# Nanobody variants against a bacterial 4,5-dioxygenase

The starting design was a nanobody that sat mainly against loops of a bacterial 4,5-dioxygenase.

Target: MVFSEYHAHIYFDQETYVQAENLCLEAEKLFPIKRGRFHKKNVGPHPCWSCQLAFEASEFPTLIPWLNFHRKGLNVLIHPVTDDDLKDHQDYTMWLGQSFTLDLSIFTRKR

Starting nanobody: QVQLVESGGGLVQAGGSLRLSCAASRYSRSTKITAWFRRAPGKEREFVAAIFRNGVITYYADSVKGRFTISRDHAKNTVSLQMNSLRPEDTAVYYCAIGDEYDLDTLIGDPDYWGQGTRVTVSA

Predicted structure:
Amino acid sequence: MVFSEYHAHIYFDQETYVQAENLCLEAEKLFPIKRGRFHKKNVGPHPCWSCQLAFEASEFPTLIPWLNFHRKGLNVLIHPVTDDDLKDHQDYTMWLGQSFTLDLSIFTRKR
Amino acid sequence: QVQLVESGGGLVQAGGSLRLSCAASRYSRSTKITAWFRRAPGKEREFVAAIFRNGVITYYADSVKGRFTISRDHAKNTVSLQMNSLRPEDTAVYYCAIGDEYDLDTLIGDPDYWGQGTRVTVSA
Repeated sequence: MVFSEYHAHIYFDQETYVQAENLCLEAEKLFPIKRGRFHKKNVGPHPCWSCQLAFEASEFPTLIPWLNFHRKGLNVLIHPVTDDDLKDHQDYTMWLGQSFTLDLSIFTRKR
Repeated sequence: QVQLVESGGGLVQAGGSLRLSCAASRYSRSTKITAWFRRAPGKEREFVAAIFRNGVITYYADSVKGRFTISRDHAKNTVSLQMNSLRPEDTAVYYCAIGDEYDLDTLIGDPDYWGQGTRVTVSA
């Protein structure tokens, strides 16, 4: 198994907030995932509002098609969680829908 | 399951120094921000300092700026709090905490995991 854990970030804005909330809450009911907060501000590397879903690699084959079907136009970033946060957000990204440019400056090490 | 273990607490005279350390019993790759909080007797828990996973981005409470330094040892996966110029008002139980998201406000309000704390006593 190359990657053991993933994050999916469901992107939204004020107009799509309720849709994103319903999607993430339903995913939490149906899959053994950890749902993060619904951020109504840009956090971390994310260029818009978002909610994080954390899940084990074993959930990938069922969760990801489910997300792709039910997102109904919402955009989703998926990346693995490794010991290299920069690669996770630069080299290993997957997108459902439109991709966005991430702010990668928070992953840069100086030492 | 992530378990956090603080160490380095103790008794020190005013003007002295202590170094606290926070280690995970099992390293979690989902940890994004590590922070120190403290609770003095009869007071609310308060934020002290935080460091992002990259080891570069840091934040400090005004009461400790210039005296305390938070740092991360990437090889050991530990976070340390160097406390210099200690004052009696720094006496507290110090807690390590982590957040799984890159949002300091969320961490300060509702950390995802807490340690059990290590006691620091600063005598006059």

The binder's acidic CDR3 loop faced target Lys34, Arg37 and Lys41, while CDR1 and CDR2 reached target Thr82 and Asp85. CDR2 and binder Tyr102 also covered target Ile106 and Phe107. All structures and binding outcomes here were computed, and none was tested experimentally.

## Asp103→Met + Asp112→Glu

In CDR3, Asp103 lay against target His39 and Val43 and formed a salt bridge with Lys41; Asp112 paired with target Lys34 and Arg37. Predicted binding was much weaker after the edits, with no reliable placement of the binder. Glutamate keeps the charge, making neutral methionine the likelier cause.

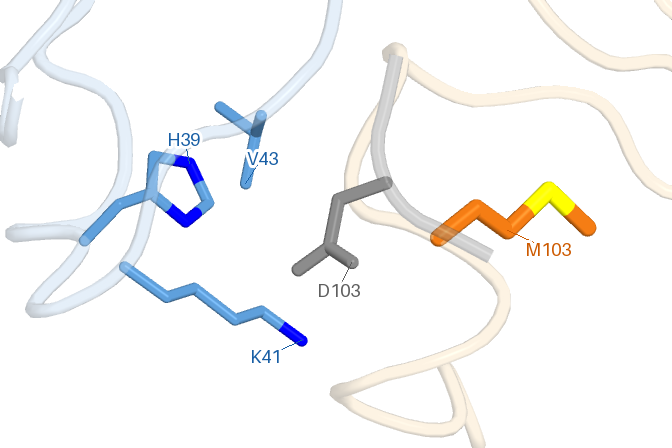
Asp103→Met overlaid on the earlier pose, with the old side chain gray, the new one orange, and target His39, Lys41 and Val43 blue. Throughout, dashed lines are the polar contacts of just the one model drawn; the text counts only contacts that most of the models share.

## Arg53→Gln + Asp103→Gly

Arg53 in CDR2 hydrogen-bonded to the target's Thr82 backbone and paired with its Asp85, while Asp103 held target Lys41. This variant was a far poorer predicted binder and found no settled position, plausibly because two salt bridges went at once.

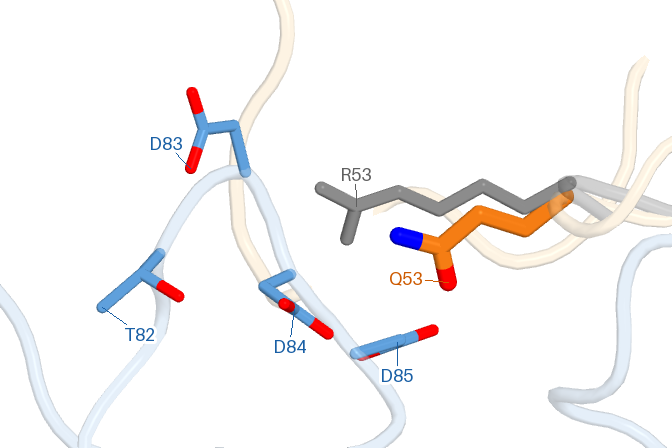
Arg53→Gln overlaid on the earlier pose, beside target Thr82 and Asp85.

## Lys32→Thr + Asp103→Val

Lys32 in CDR1 paired with target Asp85, and Asp103 with target Lys41. Replacing both was predicted to be very harmful. The binder's placement became uncertain, perhaps because neither new side chain was charged.

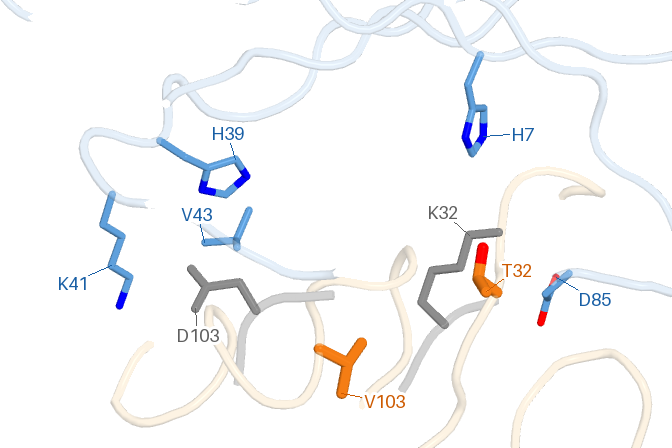
Lys32→Thr + Asp103→Val with target His39, Lys41, Val43 and Asp85.

## Phe52→Arg + Arg53→His

In CDR2, Phe52 rested on target Ile106, and Arg53 engaged target Thr82 and Asp85. The edits were predicted to weaken binding greatly, and no dependable complex emerged. Moving the positive charge from an acidic partner to a nonpolar one probably suited neither site.

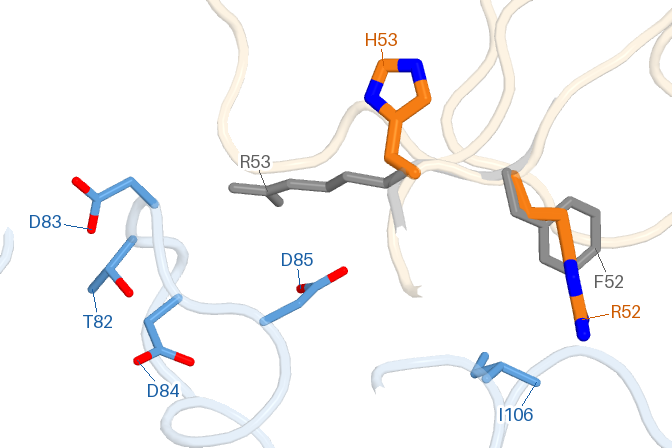
Phe52→Arg + Arg53→His overlaid on the earlier pose, near target Thr82, Asp85 and Ile106.

## Arg29→Asn + Asn54→Leu

Arg29 in CDR1 touched target Thr82; Asn54 in CDR2 hydrogen-bonded to the target backbone at Ile106 and Thr108. Predicted binding was far weaker, and the pose was unresolved. Leucine's side chain cannot form those bonds, a possible explanation.

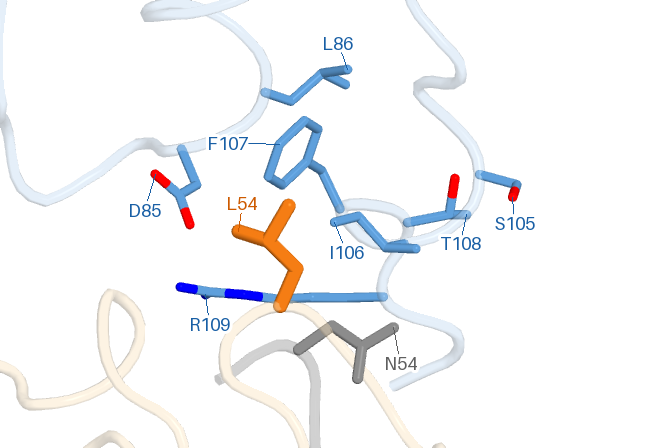
Asn54→Leu overlaid on the earlier pose, beside target Ile106, Phe107 and Thr108.

## Arg29→Leu + Glu101→Ser

Arg29 met target Thr82, while Glu101 in CDR3 bonded to target His39 and to the backbone and side chain of Arg37. The result was a much poorer predicted binder without a trustworthy pose. Serine may have been too short to maintain that network.

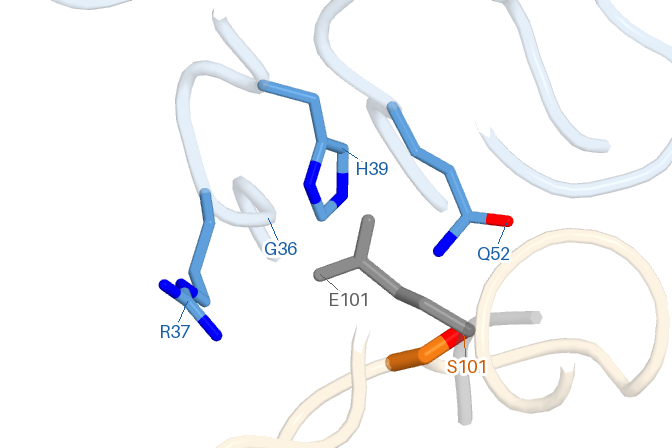
Glu101→Ser with target Gly36, Arg37 and His39.

## Arg29→Asn + Gly109→Glu

Arg29 leaned on target Thr82, and Gly109 in CDR3 had no consistent partner. Predicted binding was stronger, and this variant replaced the start as the running best.

Asn29 lay along target Val81, Thr82 and Asp83. Glu109 formed a salt bridge with target Arg37, which lost its bridge to binder Glu101 and a hydrogen bond to the binder's Asp110 backbone. Either edit could have supplied the gain. Since Asn29 was tolerated here, Leu54 probably caused the loss in their shared step.

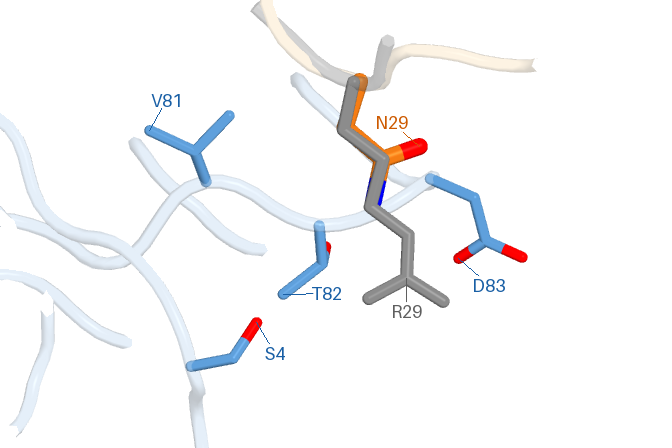
Arg29→Asn with target Val81, Thr82 and Asp83.

## Tyr27→Trp + Asp103→Tyr

Tyr27 in CDR1 made no lasting contact, whereas Asp103 paired with target Lys41. This step was predicted to be very harmful. Trp27 stayed unengaged, and Tyr103 reached target Lys41 and Val43 but offered a hydrogen bond in place of the salt bridge. The missing charge was again a likely factor.

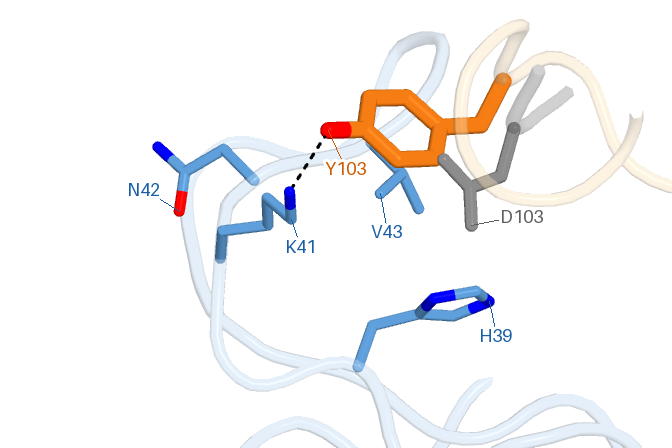
Asp103→Tyr with target His39, Lys41 and Val43.

## Tyr27→His + Lys32→Glu

Tyr27 lacked a regular partner, and Lys32 paired with target Asp85. Predicted binding became much weaker. The binder shifted: His27 grazed target Glu5, Glu32 hydrogen-bonded to target His7, and Asn29 lost its contacts. Repulsion between Glu32 and target Asp85 may have driven the movement.

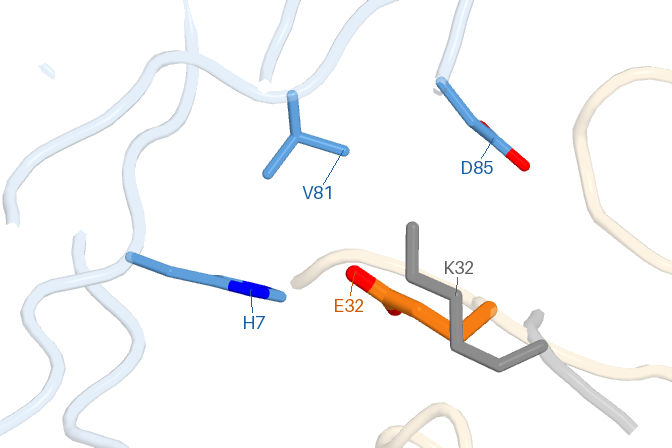
Lys32→Glu with target His7, Val81 and Asp85.

## Asn29→Gly + Glu109→Ala

Asn29 lined target Val81 through Asp83, and Glu109 paired with target Arg37. Shortening both was predicted to be harmless but brought no gain, so the running best stood. Both new residues only brushed the target, while binder Tyr27 settled against target Asp83. That contact may have compensated, but neither original side chain appeared essential.

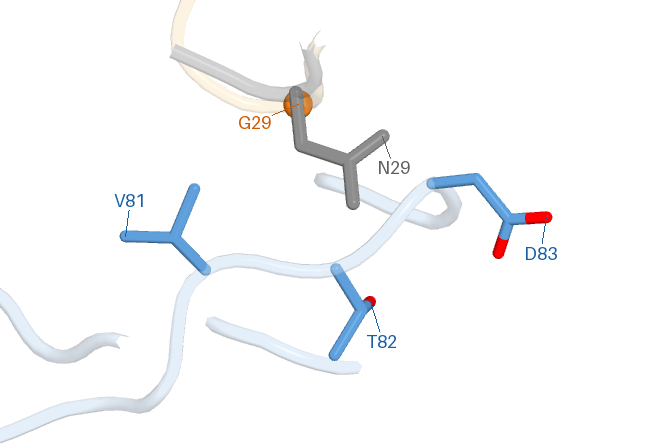
Asn29→Gly with target Val81, Thr82 and Asp83.

## Ser30→Asn + Arg53→Tyr

Ser30 in CDR1 skimmed target Glu5 and Val81; Arg53 now engaged the target's Asp83 backbone and Asp85. The variant was a far poorer predicted binder. Asn30 gained hydrogen bonds to target Glu5 and His7, but Tyr53 scarcely reached either aspartate. Losing the arginine probably outweighed the new bonds.

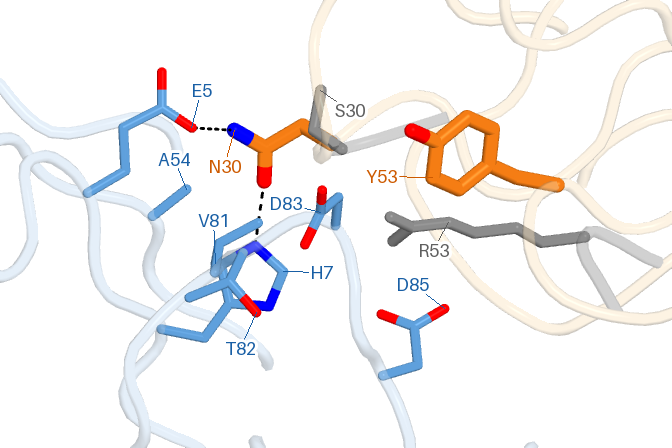
Ser30→Asn + Arg53→Tyr with target Glu5, His7, Asp83 and Asp85.

## Asn54→Arg + Asp100→Ile

Asn54 bonded to the target backbone at Ile106 and Thr108, and Asp100 in CDR3 paired with target Lys34. Together the edits were predicted to weaken binding sharply. Arg54 paired with target Asp84 instead, Ile100 merely rested against target Lys34, and binder Ile57 left target Ile106. The new salt bridge apparently could not cover these losses.

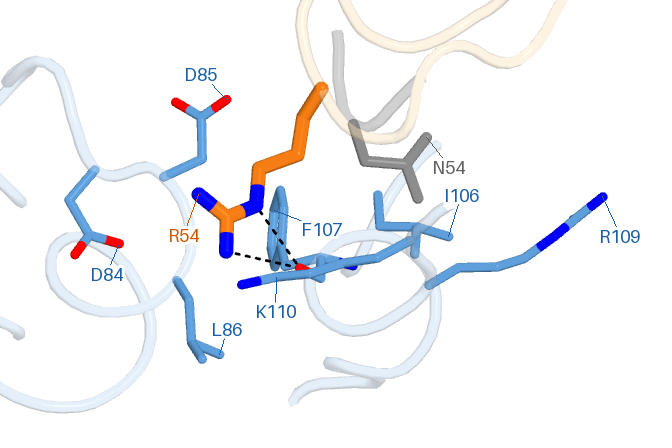
Asn54→Arg with target Asp84, Asp85 and Ile106.

## Glu101→Lys + Asp112→Arg

Glu101 hydrogen-bonded to target Arg37 and His39, while Asp112 paired with target Lys34. Reversing both charges was predicted to be very harmful. No credible pose remained, consistent with repulsion from this basic patch.

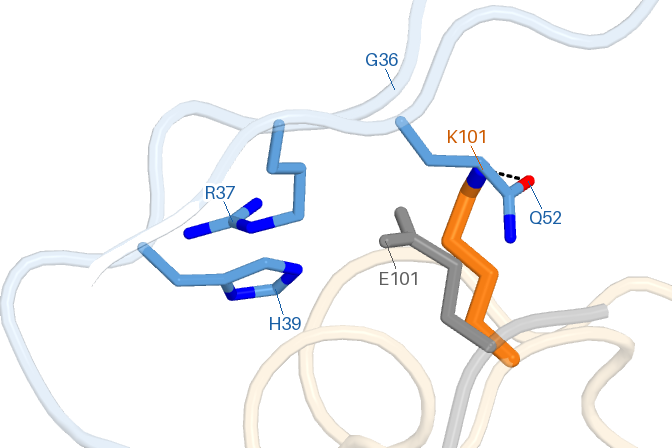
Glu101→Lys with target Gly36, Arg37 and His39.

## Asn54→Asp + Thr106→Asp

Asn54 bonded to the target backbone, and Thr106 in CDR3 lay against target Arg37. Predicted binding was much weaker, although Asp54 gained a salt bridge to target Arg109 and Asp106 gained one to target Arg37. Asp54 lost the backbone bonds and sat near the like charge of target Asp85, which probably cost more.

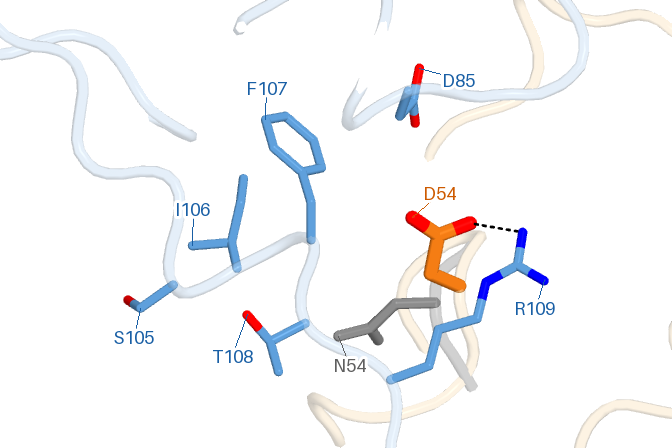
Asn54→Asp with target Asp85, Ile106, Thr108 and Arg109.

## Lys32→Tyr + Ile33→His

In CDR1, Lys32 paired with target Asp85, and Ile33 had no persistent contact. This variant was a better predicted binder and became the running best.

Neither new residue held the target steadily, and Asn29 lost its contacts. Elsewhere, binder Tyr102 settled against target Asp85, and Asp100 hydrogen-bonded to target Gln52 while nearing the like charge of Glu5. The contacts did not clearly explain the gain; a change in loop shape was one possibility.

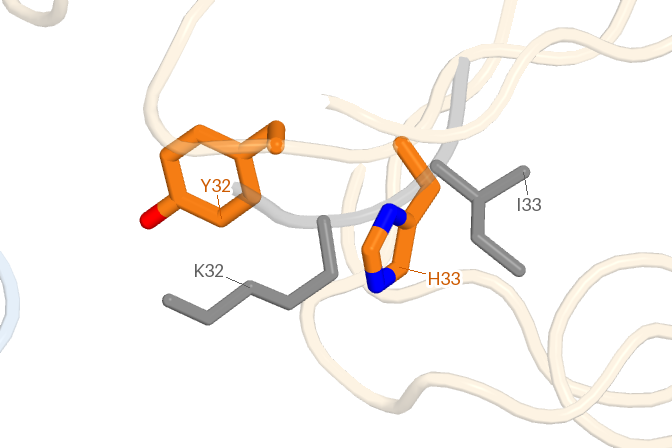
Lys32→Tyr + Ile33→His, with the old binder overlaid on the new pose and no target residue near enough to draw.

## Arg53→Lys + Asp103→Lys

Arg53 engaged target Thr82 and Asp85, and Asp103 still paired with target Lys41. With lysine at both positions, predicted binding was far weaker and the binder could not be placed reliably. Lys103 probably repelled target Lys41, though Lys53 may also have lacked arginine's hydrogen-bonding reach.

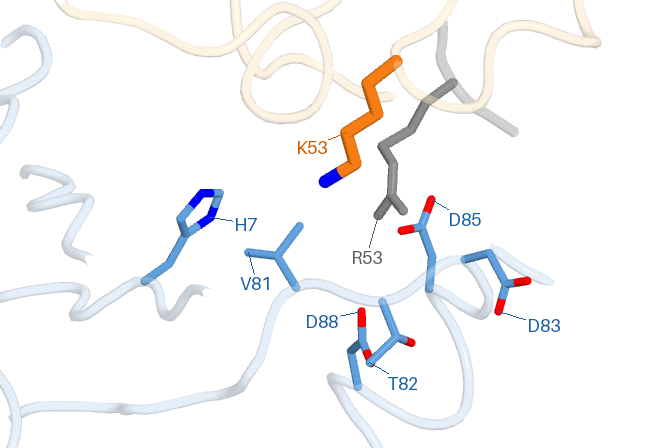
Arg53→Lys with target Thr82, Asp83 and Asp85.

## Ser30→His + Asp112→Tyr

Ser30 lightly contacted target Asp83, and Asp112 paired with target Lys34. The edits were predicted to weaken binding and were not kept. His30 only grazed the target, while Tyr112 touched target Lys34 without a salt bridge. Binder Asp100 also lost its bonds to target Lys34 and Gln52, so leaving that lysine unpaired was the likely cost.

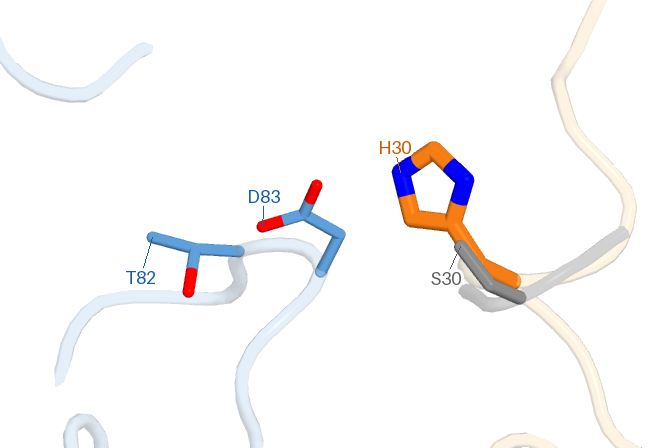
Ser30→His with target Thr82 and Asp83.

## The overall best design

The best design carried Arg29→Asn + Lys32→Tyr + Ile33→His + Gly109→Glu. Its predicted binding was much stronger than the start's, and its interface was modelled with confidence.

Final nanobody: QVQLVESGGGLVQAGGSLRLSCAASRYSNSTYHTAWFRRAPGKEREFVAAIFRNGVITYYADSVKGRFTISRDHAKNTVSLQMNSLRPEDTAVYYCAIGDEYDLDTLIEDPDYWGQGTRVTVSA

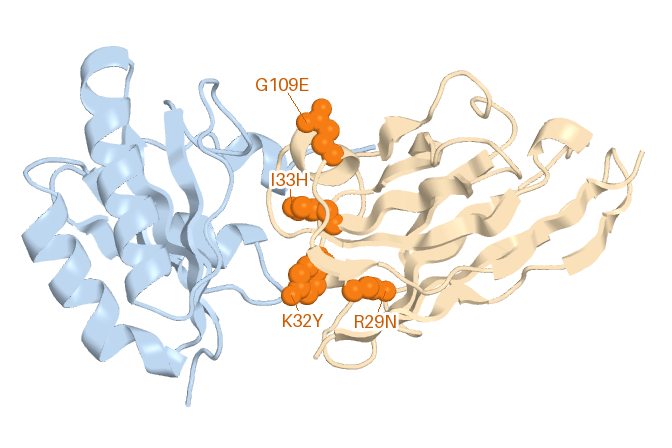
The final complex, with the target pale blue, the binder pale orange, and side chains that differ from the start as orange spheres.

## What the predictions favored

The predictions favored an acidic CDR3 against the target's basic patch: Asp103 and Asp105 at target Lys41, Asp100 and Asp112 at target Lys34, and Glu101 at target Arg37 and His39. Aromatic Tyr102, never edited, spanned target Gly44, Asp85, Ile106 and Phe107. In CDR2, they favored arginine at 53 for target Asp85 and a small neutral amide at 54 for the target's Ile106 backbone, alongside nonpolar Ile57. Binder positions 29, 32, 33 and 109 allowed more freedom.

Because edits came in pairs, these assignments remained inferences. The changes to avoid, by prediction, were removing or reversing the charges at binder positions 100, 101, 103 and 112, replacing Arg53 or Asn54, and placing an acid near target Asp85.